The target was a DUF4286 domain-containing protein.

Target sequence: MIIYNVTINIDDSVHDKWVNWMKTKHIDDVLATGLFHKAKMIKVLVEEEMGGTTYSIQYFTDSKQKLEDYYTYHAPRLREEGARMFGDKMLAFRTELEVLDEFFTRKN

Starting nanobody, numbered sequentially along the chain: QLQLVESGGGLVQAGGSLRLSCTASGSTYDMGWFRQGPGKEREFVAVISRSGSVIYYVDSVKGRFTISRDNAKNTLYLQMNSLKSEDTAVYYCAALSYLNPLYIYWGKGTRVTVSS

The predicted pose of the binder on its target:
């Protein structure tokens, strides 16, 4: 299980517009590529020295090859849409993570 | 805690060049540059992936600025050419660390002044 994580700091002036766009359009557009089967939108609970609000958007896929296909065939146009709408008010940093295991509370 | 220290700012005449550096105290994923001009909101300038293979610039600096990194030195660079008065700003380094990849770490900034 591979997680494509996008850490985004969004400026206060466009925050509500960006949150609405993420929840109602952009995340769905990424999932519609068929390369990810799940997404999580996570608020990072920190006070940013430079202002704004920081979110982590995690997209889940079962192979590194699907992630490489996303970069090659879809990422340029999807990133350009966000850049066009939010420009220099949106910072996005990307990491790739691998889920090694999951652990749950035991009930007895 | 990841520490980020910028250097290389200064006064430069329009049309001139300047090179900024940012040294990180540890390993990082994506790194980037921001700037905040006098009386302006902060703005994105450029970001580079750890491998250097994925690079993005804001349109206003494309063709003039080049972002690069040296992972052996944990150092990020911004080569700024053909500088314009609108490039006057405090330039900040930002990064994700290996230890806390959800958290953005910010530098304290280096000042660039472009005179006409």
């Amino acid at each position: 299980m591979i997680i494509y994580n996008v850490t985004i700091n969004i400026d206060d002036s466009v925050h509500d517009k960006w949150v609405n766009w993420m929840k109602t359009k952009h995340i769905d557009d990424v999932l519609a590529t068929g390369l990810f089967h799940k997404a999580k939108m996570i608020k990072v609970l920190v006070e940013e020295e430079m202002g704004g609000t920081t979110y982590s958007i995690q997209y889940f896929t079962d192979s590194k090859q699907k992630l490489e296909d996303y970069y090659t065939y879809h990422a340029p146009r999807l990133r350009e849409e966000g850049a066009r709408m939010f420009g220099d008010k949106m910072l996005a940093f990307r990491t790739e993570l691998e889920v090694l295991d999951e652990f749950f509370t035991r009930k007895n | 805690q990841l520490q980020l220290v910028e250097s290389g700012g200064g006064l430069v005449q329009a049309g001139g060049s300047l090179r900024l550096s940012c040294t990180a105290s540890g390993s990082t994923y994506d790194m980037g540059w921001f700037r905040q001009g006098p009386g302006k909101e902060r703005e994105f300038v450029a970001v580079i992936s750890r491998s250097g293979s994925v690079i993005y610039y804001v349109d206003s600096v494309k063709g003039r600025f080049t972002i690069s990194r040296d992972n052996a030195k944990n150092t990020l660079y911004l080569q700024m050419n053909s500088l314009k008065s609108e490039d006057t700003a405090v330039y900040y380094c930002a990064a994700l660390s290996y230890l806390n990849p959800l958290y953005i770490y910010w530098g304290k900034g280096t000042r660039v002044t472009v005179s006409s």

All structures and binding effects here were computed, and would need experiments to confirm them.

In the first round, editing the binder by Val54Asp/Ala94Val was predicted to make it bind more strongly. Ala94 had rested against the target's Phe93, and the larger valine also reached Leu91 on the same strand, plausibly filling a hydrophobic gap. Val54 had grazed target Arg79, while Asp54 found no steady partner. Neither mutation was tested alone, and both went forward in the new best design, the incumbent.

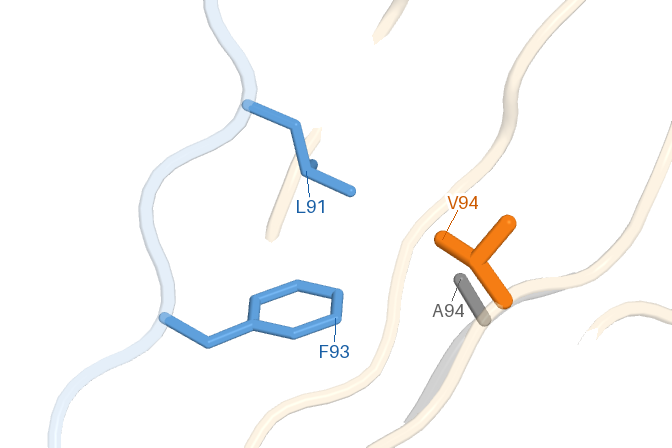
Ala94Val, with the old side chain in gray, the new one in orange, and target Leu91 and Phe93 in blue. These views use one predicted model apiece and draw its polar contacts as dashes; the text follows the consensus of the predictions, so the two can differ.

As for Asp30Leu, the prediction was far looser binding. Asp30 had lain against target Phe93 and hydrogen-bonded to the backbone of Arg94. A leucine side chain cannot make that bond, which may be why no reliable binding arrangement emerged.

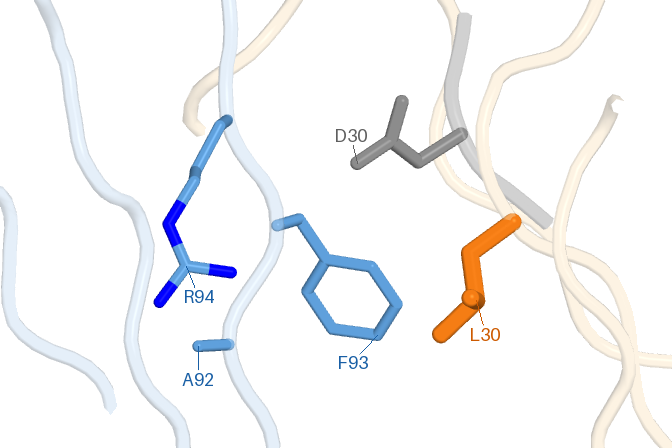
Asp30Leu beside target Ala92, Phe93 and Arg94.

Given Asp30Phe instead, the binder was expected to bind far worse than the incumbent. It could not be placed on the target with confidence, suggesting that an aromatic ring near target Phe93 was no substitute for aspartate's hydrogen bond.

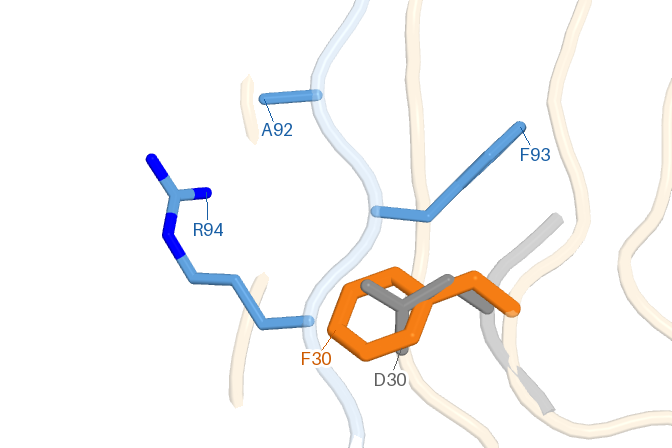
Asp30Phe with target Ala92, Phe93 and Arg94.

The binder bearing Val47Phe fell far short of the incumbent in predicted binding. Valine had nestled against target Phe93, whereas the ring only brushed Ala92 and Arg94. Elsewhere, binder Arg42 lost its salt bridge to target Asp11, and target Asp88 lost its packing with binder Glu43 and its backbone hydrogen bond with binder Phe44. The added bulk probably shifted the binder out of position.

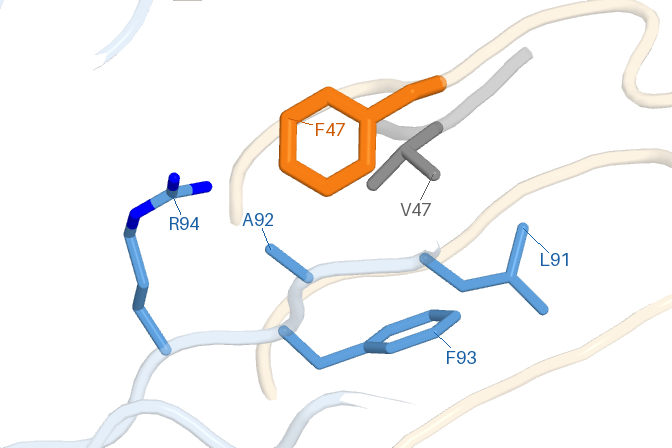
Val47Phe alongside the target stretch from Leu91 to Arg94.

Editing by Tyr56Thr/Leu96Val was predicted to weaken binding. Threonine gave up tyrosine's contact with Ala83 on a target helix, and Val96 kept target Phe93 but no longer reached Thr7. Binder Leu102 picked up target Ser56, apparently too little to compensate. Either shortened side chain could have been responsible.

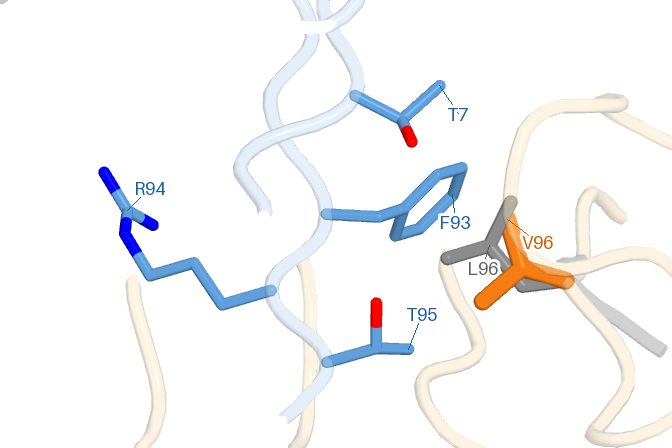
Leu96Val near target Thr7, Phe93, Arg94 and Thr95.

For Ala95Leu, the computed result was looser binding. Like alanine, leucine only skimmed target Phe93, although binder Phe34 and Trp106 gained packing with target Met50 and Glu48, respectively. The contacts did not explain the decline.

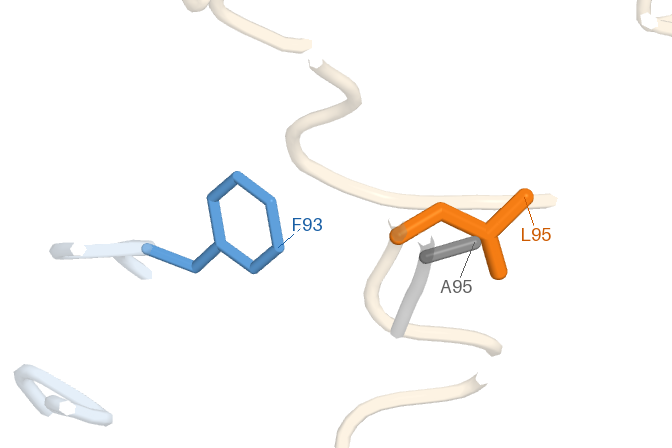
Ala95Leu next to target Phe93.

With Ala95Tyr, the binder was likewise expected to bind worse. The ring made no more of target Phe93 than alanine had, so perhaps this position had little room for a large side chain.

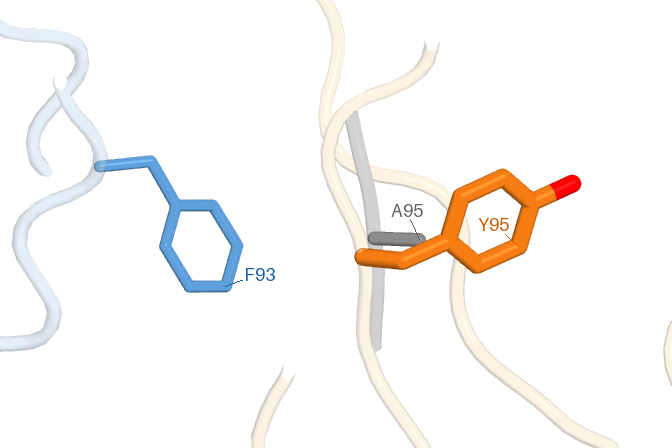
Ala95Tyr and target Phe93.

The binder carrying Leu96Glu performed about like the incumbent in the predictions. Glutamate stayed against target Phe93 and replaced leucine's packing against target Thr7 with a hydrogen bond, a seemingly even trade, since threonine offers both a methyl and a hydroxyl. Binder Phe34 also gained target Met50, and binder Phe44 gained target Asn9 and Lys89. Without a clear benefit, the incumbent kept Leu96.

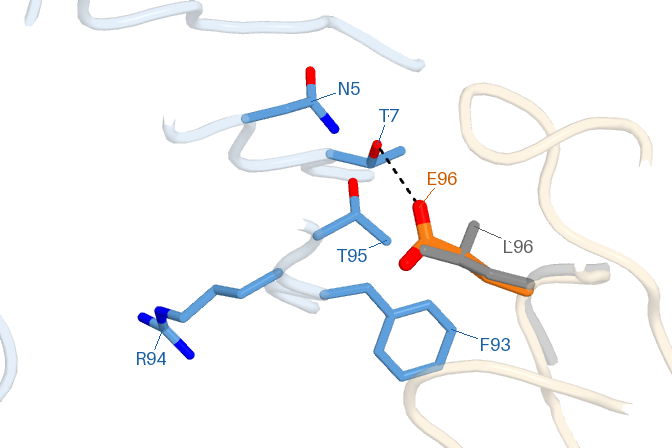
Leu96Glu among target Asn5, Thr7, Phe93, Arg94 and Thr95.

When the binder was edited by Tyr103Lys/Ile104Ala, its modelled binding became far weaker. Tyr103 had covered Val44 and Val46 in a target loop, and Ile104 had lain on target Thr7 and Asn9. The variant yielded no trustworthy complex. A charge beside the valines or the loss of isoleucine's bulk could each have hurt, but this round could not separate them.

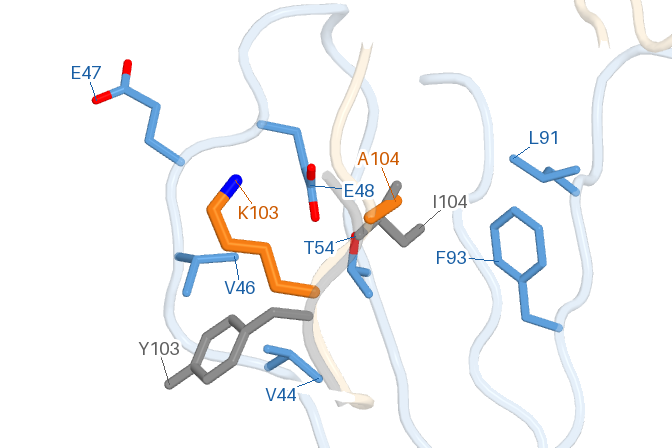
Tyr103Lys/Ile104Ala with target residues including Val44, Val46, Leu91 and Phe93.

In the case of Asp30Glu, binding was predicted to loosen. Glutamate preserved both the contact with target Phe93 and the hydrogen bond to Arg94's backbone, and even added packing against Arg94. Keeping the bond may explain why it cost less than leucine or phenylalanine. The remaining penalty was not evident from the contacts, though the extra length may have strained the fit.

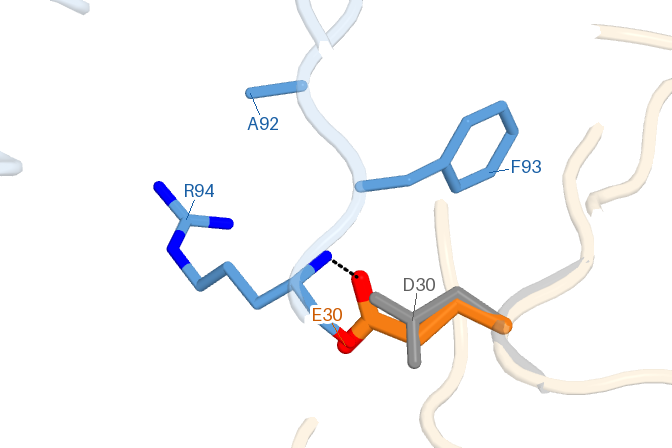
Asp30Glu beside target Ala92, Phe93 and Arg94.

Given Pro101Gln, the binder was expected to bind better, and it became the incumbent. Glutamine made the same contacts as proline, a backbone hydrogen bond to target Thr7 and packing against target Thr95. The differences lay elsewhere: binder Phe34 and Trp106 settled against target Met50 and Glu48, while binder Ile104 left target Asn9. Removing proline's rigid ring may have let the binder's loop sit more comfortably.

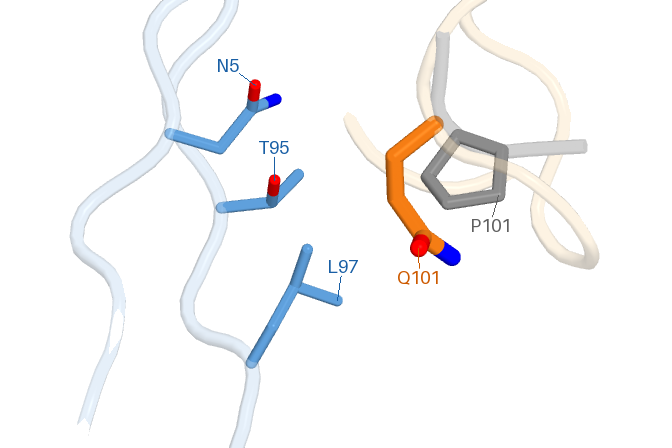
Pro101Gln near target Asn5, Thr95 and Leu97.

The binder bearing Asp30Tyr/Leu102Ala was predicted to underperform the new incumbent by a wide margin, and no dependable bound structure was found. The pair removed the aspartate that bonded to target Arg94 and trimmed a leucine that touched target Val44. The result echoed the earlier substitutions at position 30, although Leu102Ala may have contributed.

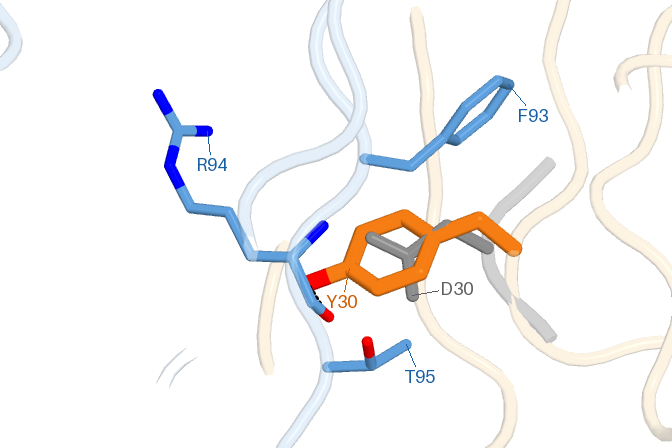
Asp30Tyr with target Phe93, Arg94 and Thr95.

Edited by Leu96Gly, the binder was computed to bind about as strongly as the incumbent. Glycine lost target Thr7 and scarcely met Phe93, and binder Tyr103 slipped off target Val46. However, binder Ile104 gained target Asn9 and Leu91, and binder Tyr29 gained target Arg94, which may have made up the difference. The mutation was not kept.

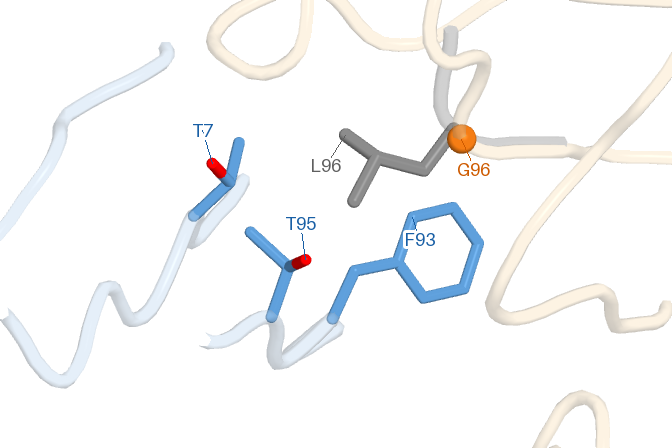
Leu96Gly near target Thr7, Phe93 and Thr95.

As for Ile104Arg, predicted binding was far looser. In this incumbent, Ile104 leaned on target Phe93, and with arginine the binder could not be reliably positioned. A long, charged side chain probably suited that hydrophobic surface poorly.

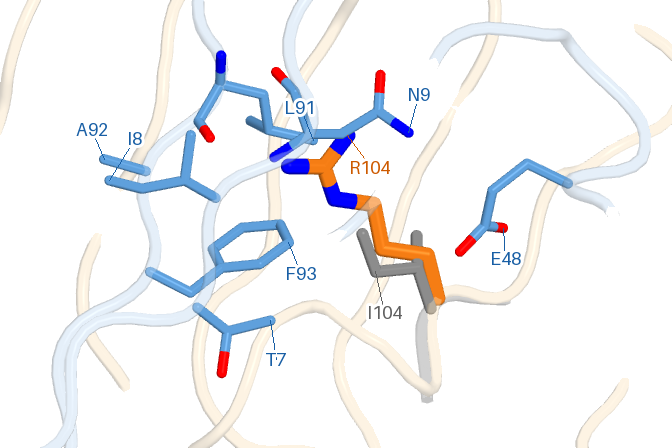
Ile104Arg laid onto the earlier design's pose, with target residues including Thr7, Asn9, Leu91 and Phe93.

With Tyr56Trp, the binder was expected to bind better, and the mutation joined the incumbent. Tyrosine had touched Ala83 in a target helix, whereas tryptophan lay against Gly87 in a target loop. Glycine leaves its backbone exposed, which may have offered a good seat for the broad indole ring.

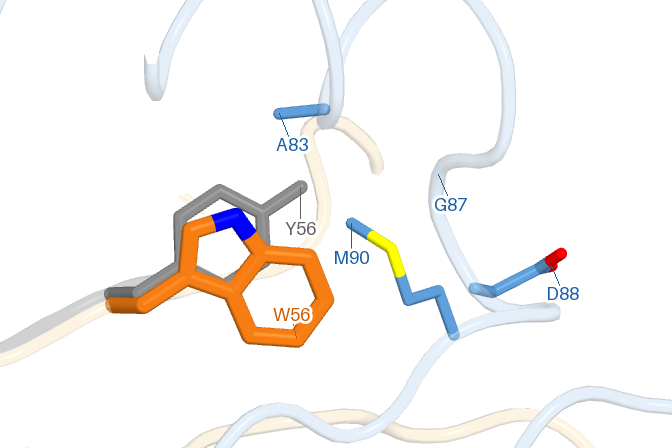
Tyr56Trp among target Ala83, Gly87, Asp88 and Met90.

The binder carrying Ala95Phe trailed far behind that incumbent in predicted binding. Position 95 still only grazed target Phe93, and binder Ile104 gained target Thr7, so lost contacts were no explanation. Crowding within the binder would fit all three larger residues tried here.

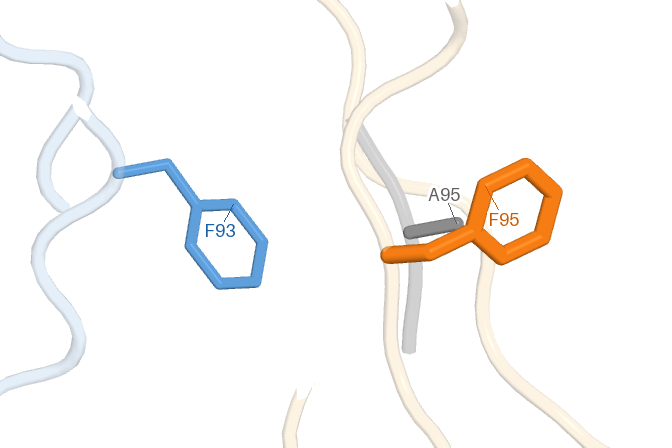
Ala95Phe beside target Phe93.

Editing by Leu96Ala was predicted to make the binder bind less strongly. Alanine held on to target Phe93 but lost Thr7, and binder Leu102 left target Val44, even as binder Ile104 gained target Thr7, Asn9 and Leu91. Size alone could not account for this, because glycine had been tolerated, albeit in an earlier incumbent.

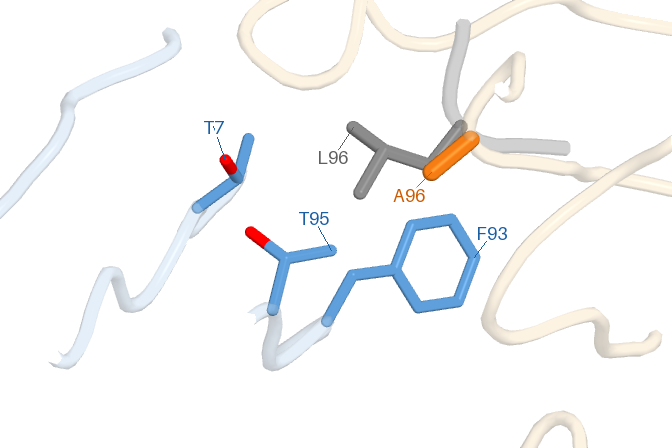
Leu96Ala with target Thr7, Phe93 and Thr95.

The best design overall carried Val54Asp/Tyr56Trp/Ala94Val/Pro101Gln. It was predicted to bind far better than the starting nanobody, through a confidently modelled interface.

Its sequence: QLQLVESGGGLVQAGGSLRLSCTASGSTYDMGWFRQGPGKEREFVAVISRSGSDIWYVDSVKGRFTISRDNAKNTLYLQMNSLKSEDTAVYYCVALSYLNQLYIYWGKGTRVTVSS

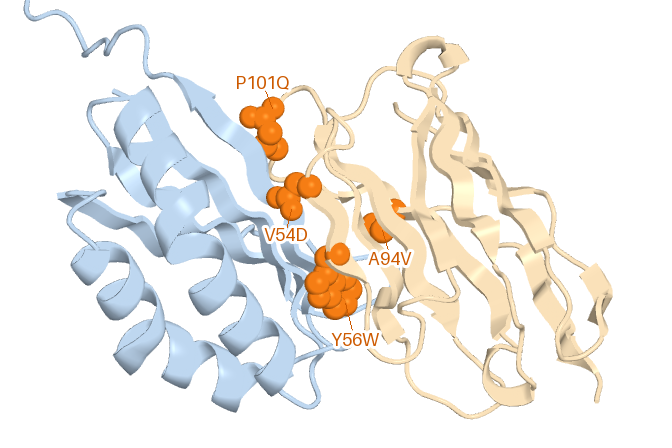
The final complex, with the target in pale blue, the binder in pale orange, and side chains that differ from the start as orange spheres.

Taken together, the predictions favored hydrophobic cover of modest size over the target's Leu91 and Phe93. Binder Val94 touched both, with Val47 and Leu96 joining it on Phe93. Around that center, the favored design set aromatic residues against target loops: Trp56 on Gly87, Tyr103 on Val44 and Val46, and Phe34, Tyr92 and Trp106 on Met50.

Among polar residues, the predictions preferred aspartate at binder position 30, bonded to the backbone of target Arg94, and glutamine over proline at 101. The best model also had salt bridges from binder Glu41, Arg42 and Asp54 to target Lys89, Asp11 and Arg79, respectively, and a backbone hydrogen bond from binder Phe44 to target Asp88, though none was tested in isolation.

Binder position 96 tolerated some changes, but nothing tried there beat leucine. The predictions argued against replacing Asp30, putting large residues at 47 or 95, placing arginine at 104, or stripping away Tyr103 and Ile104 together.